# Shaping a minibinder against a Streptomyces ANTAR protein

This site on an ANTAR domain-containing protein from Streptomyces posed a problem of mixed chemistry. Its helices displayed leucines, valines and a tryptophan among charged and polar side chains, so a binder had to cover greasy surface without leaving the neighbouring polar groups short of partners.

Target sequence: MTLPRDRCTQPCPPEGEREGSLARLKAENAQLRQAVESHAAVDQAIGVLIALHRCSAVGGWEILREVSQHTNTRLRDVADTIIGWTQGHPLPDIVRVALEDAGRRRQPGAGALPGHE

Starting minibinder, 93 residues: SIAKEAEKDLKKLIKKFKKAMKDLGEPFKKYLKYAKKLAKKWIPNDPELRNSVFNTIDDAKKAKKDGDKDDARLYARGALIILSEVFEYIMSQ

Predicted complex (target, then binder):
Amino acid sequence: MTLPRDRCTQPCPPEGEREGSLARLKAENAQLRQAVESHAAVDQAIGVLIALHRCSAVGGWEILREVSQHTNTRLRDVADTIIGWTQGHPLPDIVRVALEDAGRRRQPGAGALPGHE
Amino acid sequence: SIAKEAEKDLKKLIKKFKKAMKDLGEPFKKYLKYAKKLAKKWIPNDPELRNSVFNTIDDAKKAKKDGDKDDARLYARGALIILSEVFEYIMSQ
């Protein structure tokens, strides 16, 4: 079906064939991303969006980007707003509508459920 | 092998990303160009996903042009996020 969708982001316990090389490269990638630039808010917001929409990290990124564009709000500020909402702060209506629209258009590839369009 | 080639490609992408984060001039342009090349190579049969990378790259370029350096870096990272997930899918096949 769609690339990187409902897969668990944790590596499955591998037998050690090409999985050992993959696990090492994934660890290097994560370490390099962390060492080069702080991205905590965006990563946290993507995690929330993954949980909310049952999507991949790609899906979470796309939702965040679309919301930022449609609200004319900086990407980091949208991320902070989403994080604040999970902590009990109000979600501005413009952001909420944009989130719902972006999530609806990006069905996460789970079975089609009514109301997820 | 496909897996071996993809590992080389990802390492090169990461190396270019590191340079781009330090220098938003030519290194940034070269990173975005390479990310676009990998999107075409790795995502031949999913235009929505491929366009996700293209649109993210375009947003990075726009943010740089507008002087929004932090946003330019975040959009460039977004391209890496997408391509890293595609890499994981490739390796799982």

All structures and changes in binding described here were computed, not measured. At the start, binder helix 1 lay against target L25, L32 and V36, helix 3 met target W61, E62 and R65, and helix 4 spanned both regions. Mutated positions always belong to the binder.

## Step 1: position 52

S to R at position 52 was flagged for a predicted affinity loss. Serine had hydrogen-bonded to target E62, whereas the variant could not be placed reliably. Arginine may have been too long here, despite its complementary charge. The starting design remained the running best.

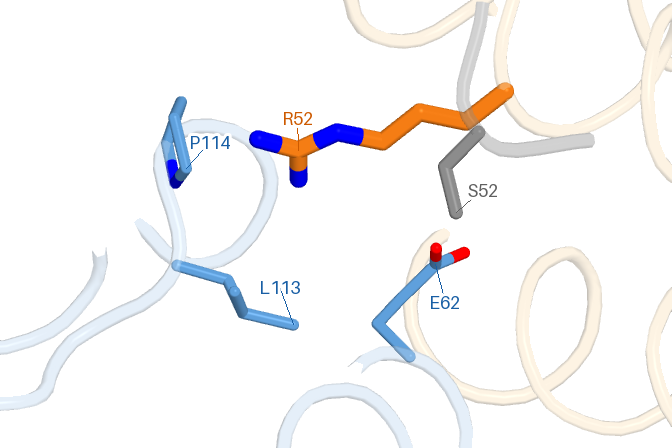
S to R at position 52, with the old side chain gray, the new one orange and target E62, L113 and P114 blue. In every panel, a dashed line is a polar contact in that particular model; the text counts only contacts that most of the models share.

## Step 2: position 77

With R to L at position 77, binding was expected to be comparable. Arginine had hydrogen-bonded to the backbone of target R33 and E37. Leucine instead rested against target R33 and V36, keeping contact with H39. Nonpolar packing apparently offset the lost bonds, and the mutation was not kept.

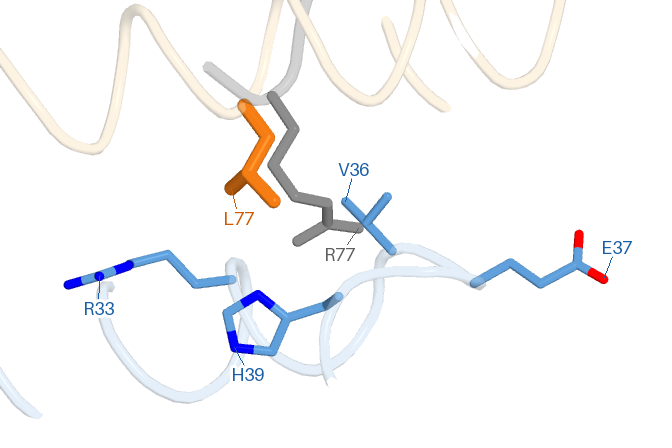
R to L at position 77, beside target R33, V36, E37 and H39.

## Step 3: positions 88 and 89

For E to D at position 88 with Y to A at position 89, predicted affinity stayed about the same. Binder D88 gained a hydrogen bond to target N29 and a salt bridge to R33, while position 89 lost its packing against target L3. These effects may have cancelled, and neither mutation was retained.

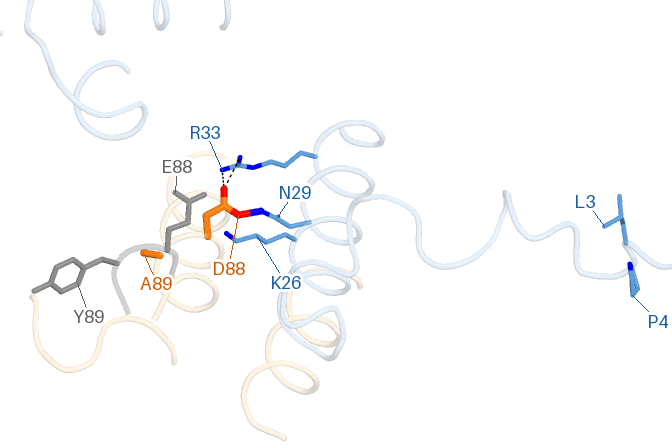
E to D at position 88 and Y to A at position 89, near target L3, N29 and R33.

## Step 4: positions 71 and 82

D to M at position 71 with I to G at position 82 drew a flag for weaker predicted binding, and no dependable complex emerged. The pair removed a salt bridge to target R74 and a side chain covering target V58 and W61. Glycine also tends to destabilize helices. Both were dropped.

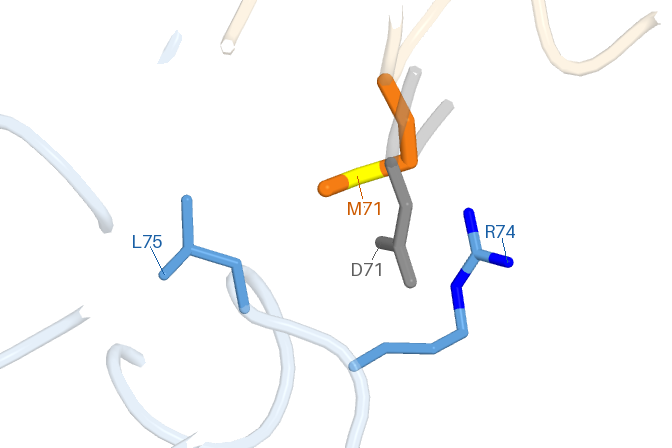
D to M at position 71, beside target R74 and L75.

## Step 5: positions 46 and 71

With D to N at both positions 46 and 71, binding was expected to be poorer. Binder D46, in a loop, had only grazed target T2, while D71 had paired with target R74. Losing that charge pair was a plausible cause, but the variant's placement was uncertain and neither mutation was isolated. The running best stood.

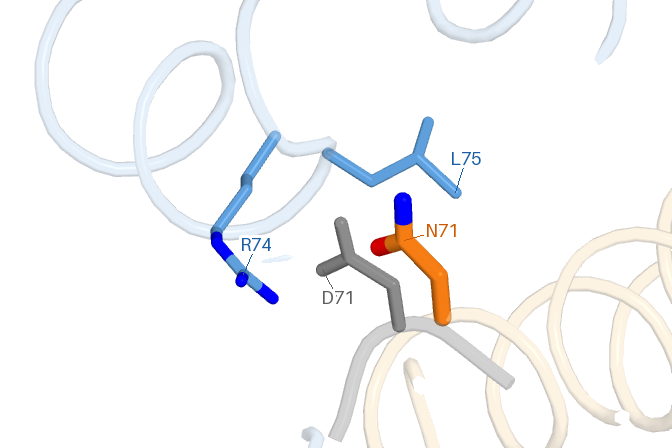
D to N at position 71, beside target R74 and L75.

## Step 6: position 14

Predicted affinity for I to V at position 14 held roughly level. Isoleucine had leaned on target N29 and L32, whereas the smaller valine only skimmed L32 as the binder shifted. The contacts did not explain why this cost so little. Isoleucine stayed.

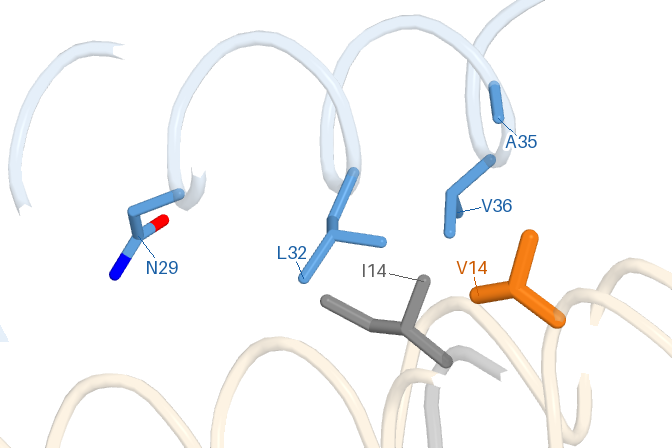
I to V at position 14, near target N29, L32, A35 and V36.

## Step 7: position 56

T to N at position 56 was flagged for a predicted affinity gain. On helix 3, threonine had touched and hydrogen-bonded to target W61, while asparagine bonded to both W61 and E62. An amide can accept a bond from an indole and donate one to a carboxylate, which probably suited this spot.

The binder also shifted, bringing its D71 to the backbone of target L75, while its S52 and D59 lost hydrogen bonds to target E62 and Q69, respectively. This variant became the running best.

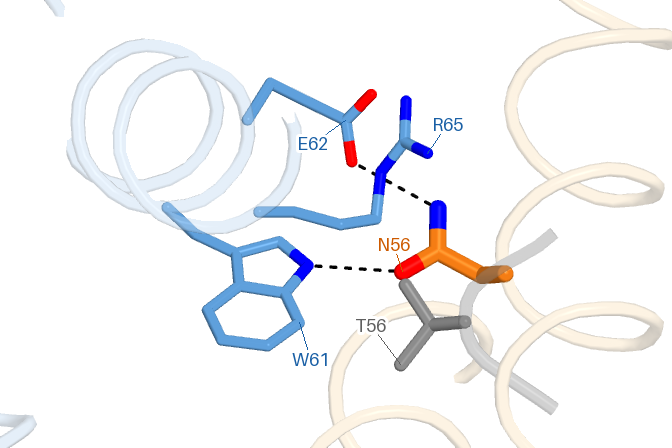
T to N at position 56, beside target W61, E62 and R65.

## Step 8: positions 55 and 85

With N to E at position 55 and E to I at position 85, binding was expected to be much poorer. Binder N55 had brushed target R65, and E85 had lain against target V58. Although each replacement looked chemically matched to its neighbour, no trustworthy structure resulted, leaving the loss unexplained. Both were discarded.

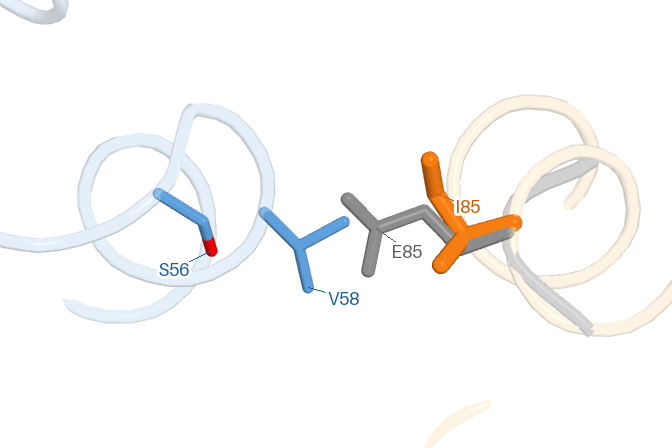
E to I at position 85, overlaid on the earlier pose near target S56 and V58.

## Step 9: position 71

Predicted affinity for D to Q at position 71 was essentially unchanged. Glutamine preserved the hydrogen bond to the backbone of target L75 and added contact with R74. This suggested that a negative charge was dispensable here if that bond survived. The running best kept aspartate.

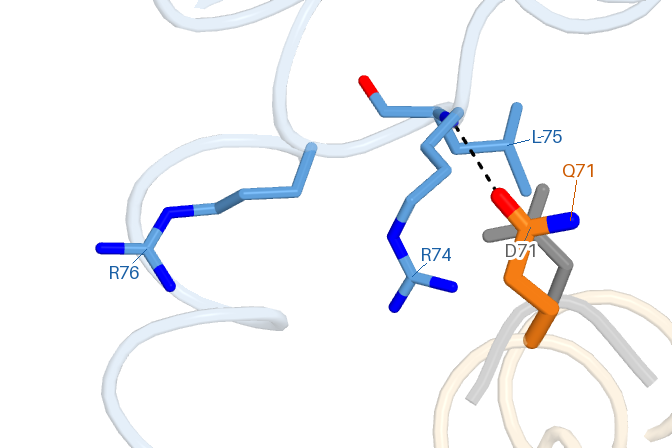
D to Q at position 71, beside target R74, L75 and R76.

## Step 10: positions 21 and 77

M to Q at position 21 with R to L at position 77 was flagged for stronger predicted binding. Methionine had by then lacked a lasting contact, whereas glutamine hydrogen-bonded to target H39. Position 77 traded a salt bridge with target D43 for packing against that same histidine. As the pose moved, binder I14 met target Q31 and binder F17 met target A35.

Histidine offers both a flat face and polar nitrogens, so the pair may have been complementary. Leucine alone had been neutral in step 2, but in a different background, so credit could not be assigned. Both entered the running best.

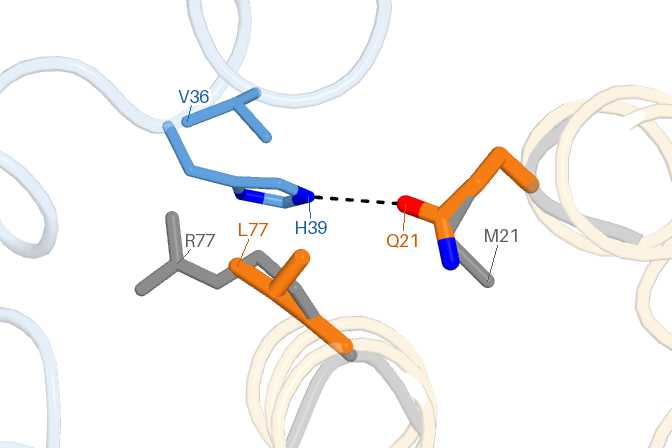
M to Q at position 21 and R to L at position 77, near target V36 and H39, with the old binder overlaid on the new pose.

## Step 11: positions 71 and 73

With D to F at position 71 and R to A at position 73, binding was expected to be far poorer, and the binder found no convincing position. Phenylalanine's side chain could not hydrogen-bond to the backbone of target L75. Binder R73 had scarcely reached target H39, though its removal may also have mattered. Neither mutation was kept.

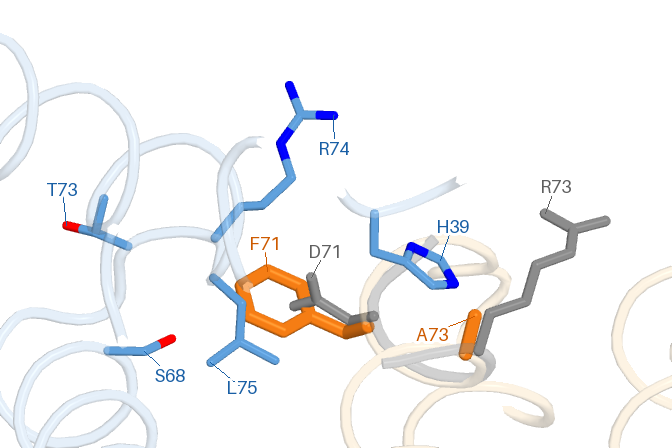
D to F at position 71 and R to A at position 73, overlaid on the earlier pose near target H39, R74 and L75.

## Step 12: positions 59 and 85

For D to E at position 59 with E to T at position 85, predicted affinity fell sharply. Binder D59 had formed a salt bridge with target R65 and a hydrogen bond with Q69. Binder E85 had bonded to target S21 and touched V58. Altered reach may have broken these contacts, but no reliable model showed how. Both were rejected.

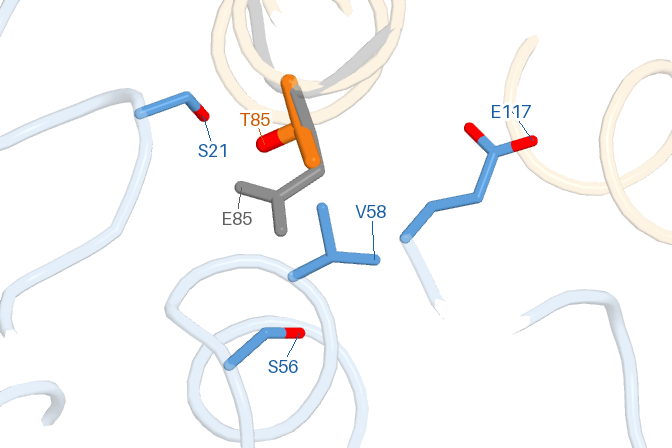
E to T at position 85, overlaid on the earlier pose near target S21 and V58.

## Step 13: positions 71 and 81

D to S at position 71 with I to V at position 81 was flagged for a large predicted loss, with the complex left unresolved. The shorter side chains may have fallen short of target L75 and of the target's A57, V58 and W61 patch, respectively. The running best was unchanged.

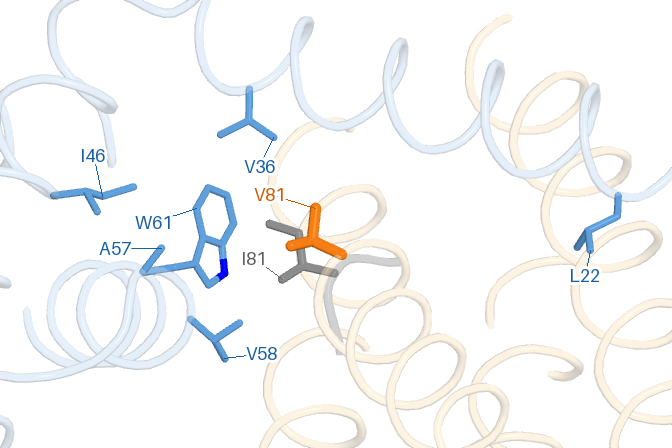
I to V at position 81, near target L22, A57, V58 and W61.

## Step 14: positions 46 and 77

With D to A at position 46 and L to I at position 77, binding was expected to be much weaker. Position 46 had no persistent partner either way. Position 77 moved from target H39 to A35 and V36, and the shifted binder lost hydrogen bonds to target H39 and Q69 while its K11 approached the like-charged target R24. Isoleucine's branching may have driven this rearrangement, though it was not tested alone. Both were dropped.

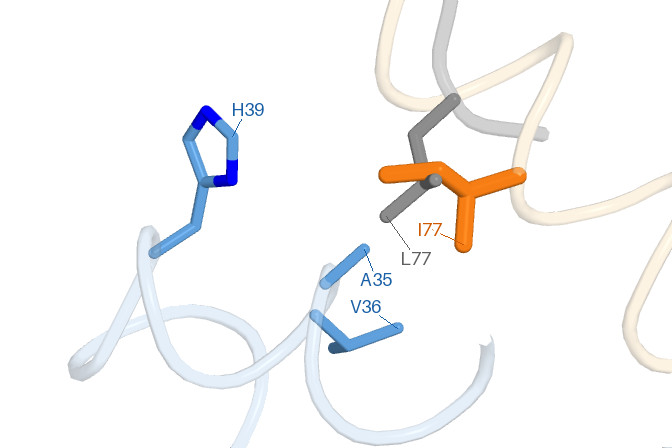
L to I at position 77, beside target A35, V36 and H39.

## Step 15: position 71

Predicted affinity for D to W at position 71 dropped steeply, and no credible arrangement was found. This lone mutation isolated the position's sensitivity. The bulky indole probably could not reproduce the bond to the backbone of target L75 that aspartate and glutamine had made. Aspartate stayed.

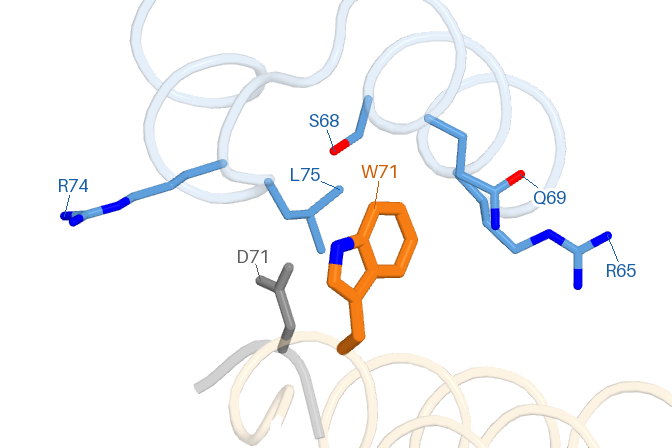
D to W at position 71, near target S68, R74 and L75.

## Step 16: positions 75 and 81

Y to E at position 75 with I to V at position 81 raised a flag for a major predicted loss, without a reliable pose. Tyrosine had covered target W61, R65 and L75 and hydrogen-bonded to Q69, while binder I81 had also touched target W61. Together, the mutations probably stripped nonpolar cover from this patch. Neither was retained.

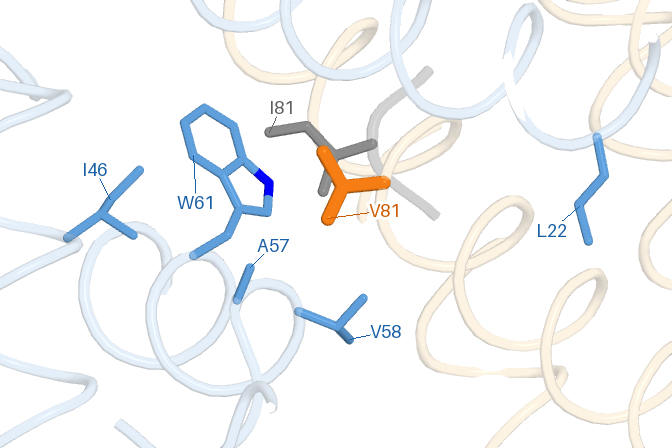
I to V at position 81, near target I46, A57, V58 and W61.

## Step 17: positions 21 and 89

With Q to T at position 21 and Y to H at position 89, binding was expected to be far poorer. Threonine was perhaps too short to keep the hydrogen bond to target H39, while binder Y89 had held no stable contact. The variant's uncertain placement left this unconfirmed, and both were discarded.

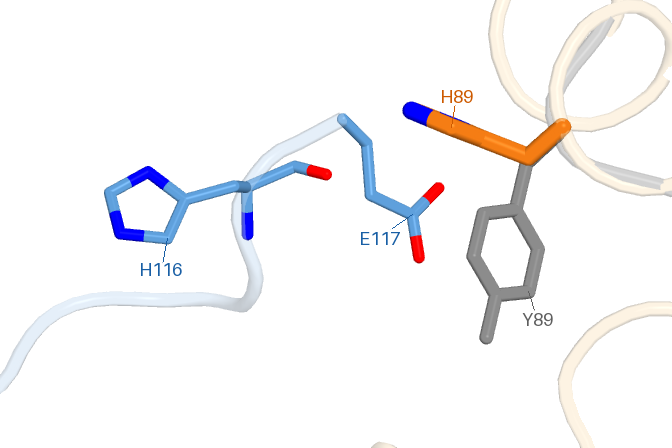
Y to H at position 89, overlaid on the earlier pose near target H116 and E117.

## Step 18: positions 52 and 88

For S to T at position 52 with E to Q at position 88, predicted affinity went up. Glancing contacts became closer packing, T52 against target E62 and Q88 against target L25, although binder I81 left target W61 as the pose shifted. Threonine's added methyl may have fitted where arginine had not, and a neutral amide may have sat more easily beside leucine. The pair joined the running best.

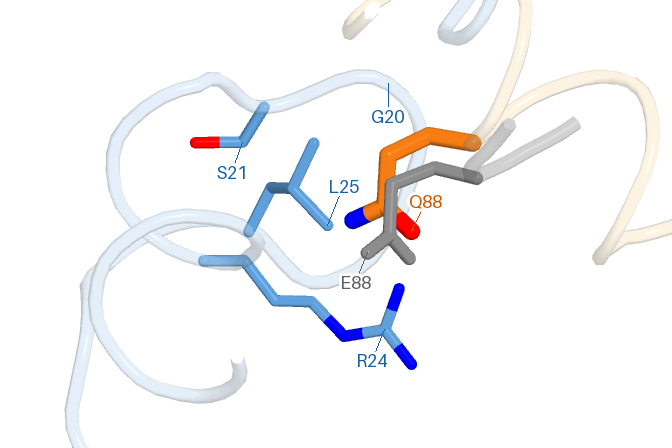
E to Q at position 88, near target G20, S21, R24 and L25.

## Step 19: position 55

N to D at position 55 was flagged as making little difference to predicted affinity. The binder moved, but aspartate, like asparagine, only grazed target R65. A nearby opposite charge did not produce a salt bridge, and the mutation was not adopted.

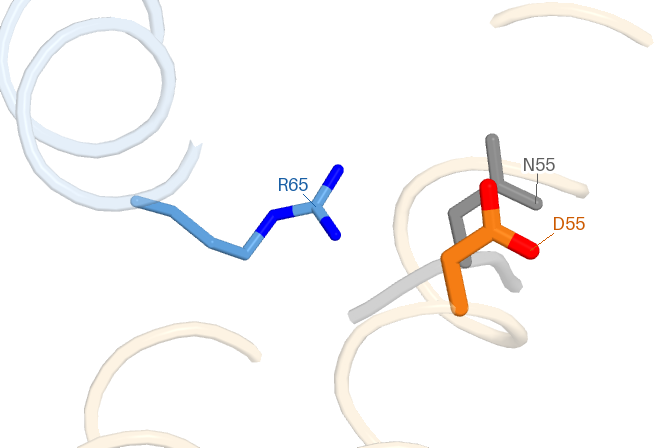
N to D at position 55, beside target R65.

## What the target wanted

The overall best came from step 18 and was predicted to bind far better than the start, with a confidently modelled interface. It carried the new residues Q21, T52, N56, L77 and Q88.

Final sequence: SIAKEAEKDLKKLIKKFKKAQKDLGEPFKKYLKYAKKLAKKWIPNDPELRNTVFNNIDDAKKAKKDGDKDDARLYALGALIILSEVFQYIMSQ

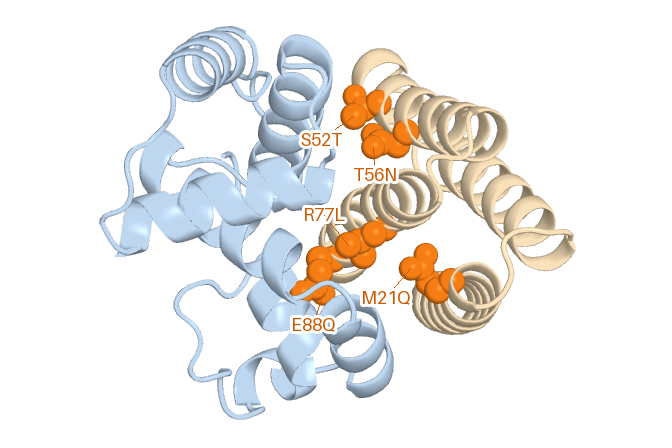
The final complex, with the target pale blue, the binder pale orange and side chains that differ from the start as orange spheres.

The predictions favored nonpolar packing bordered by well-placed polar groups. In the final model, binder I14, F17, L80 and F87 covered the target stretch from L25 to A35. Binder L74 and Y75 met target L75, with the tyrosine also covering target W61, and binder I81, I82 and E85 lay around target A57 and V58.

The clearest single preference was asparagine at binder position 56, bridging target W61 and E62. The predictions also favored aspartate or glutamine at 71 for the backbone of target L75, glutamine at 21 together with leucine at 77 around target H39, and a compact threonine at 52 together with a neutral glutamine at 88. Binder D59 supplied the charge partner for target R65.

They disfavored arginine at 52 and tryptophan at 71. Less certainly, because the evidence came from paired mutations, they argued against shrinking binder positions 21, 81 or 82, removing the ring at 75, changing the branching at 77, or replacing D59 and E85.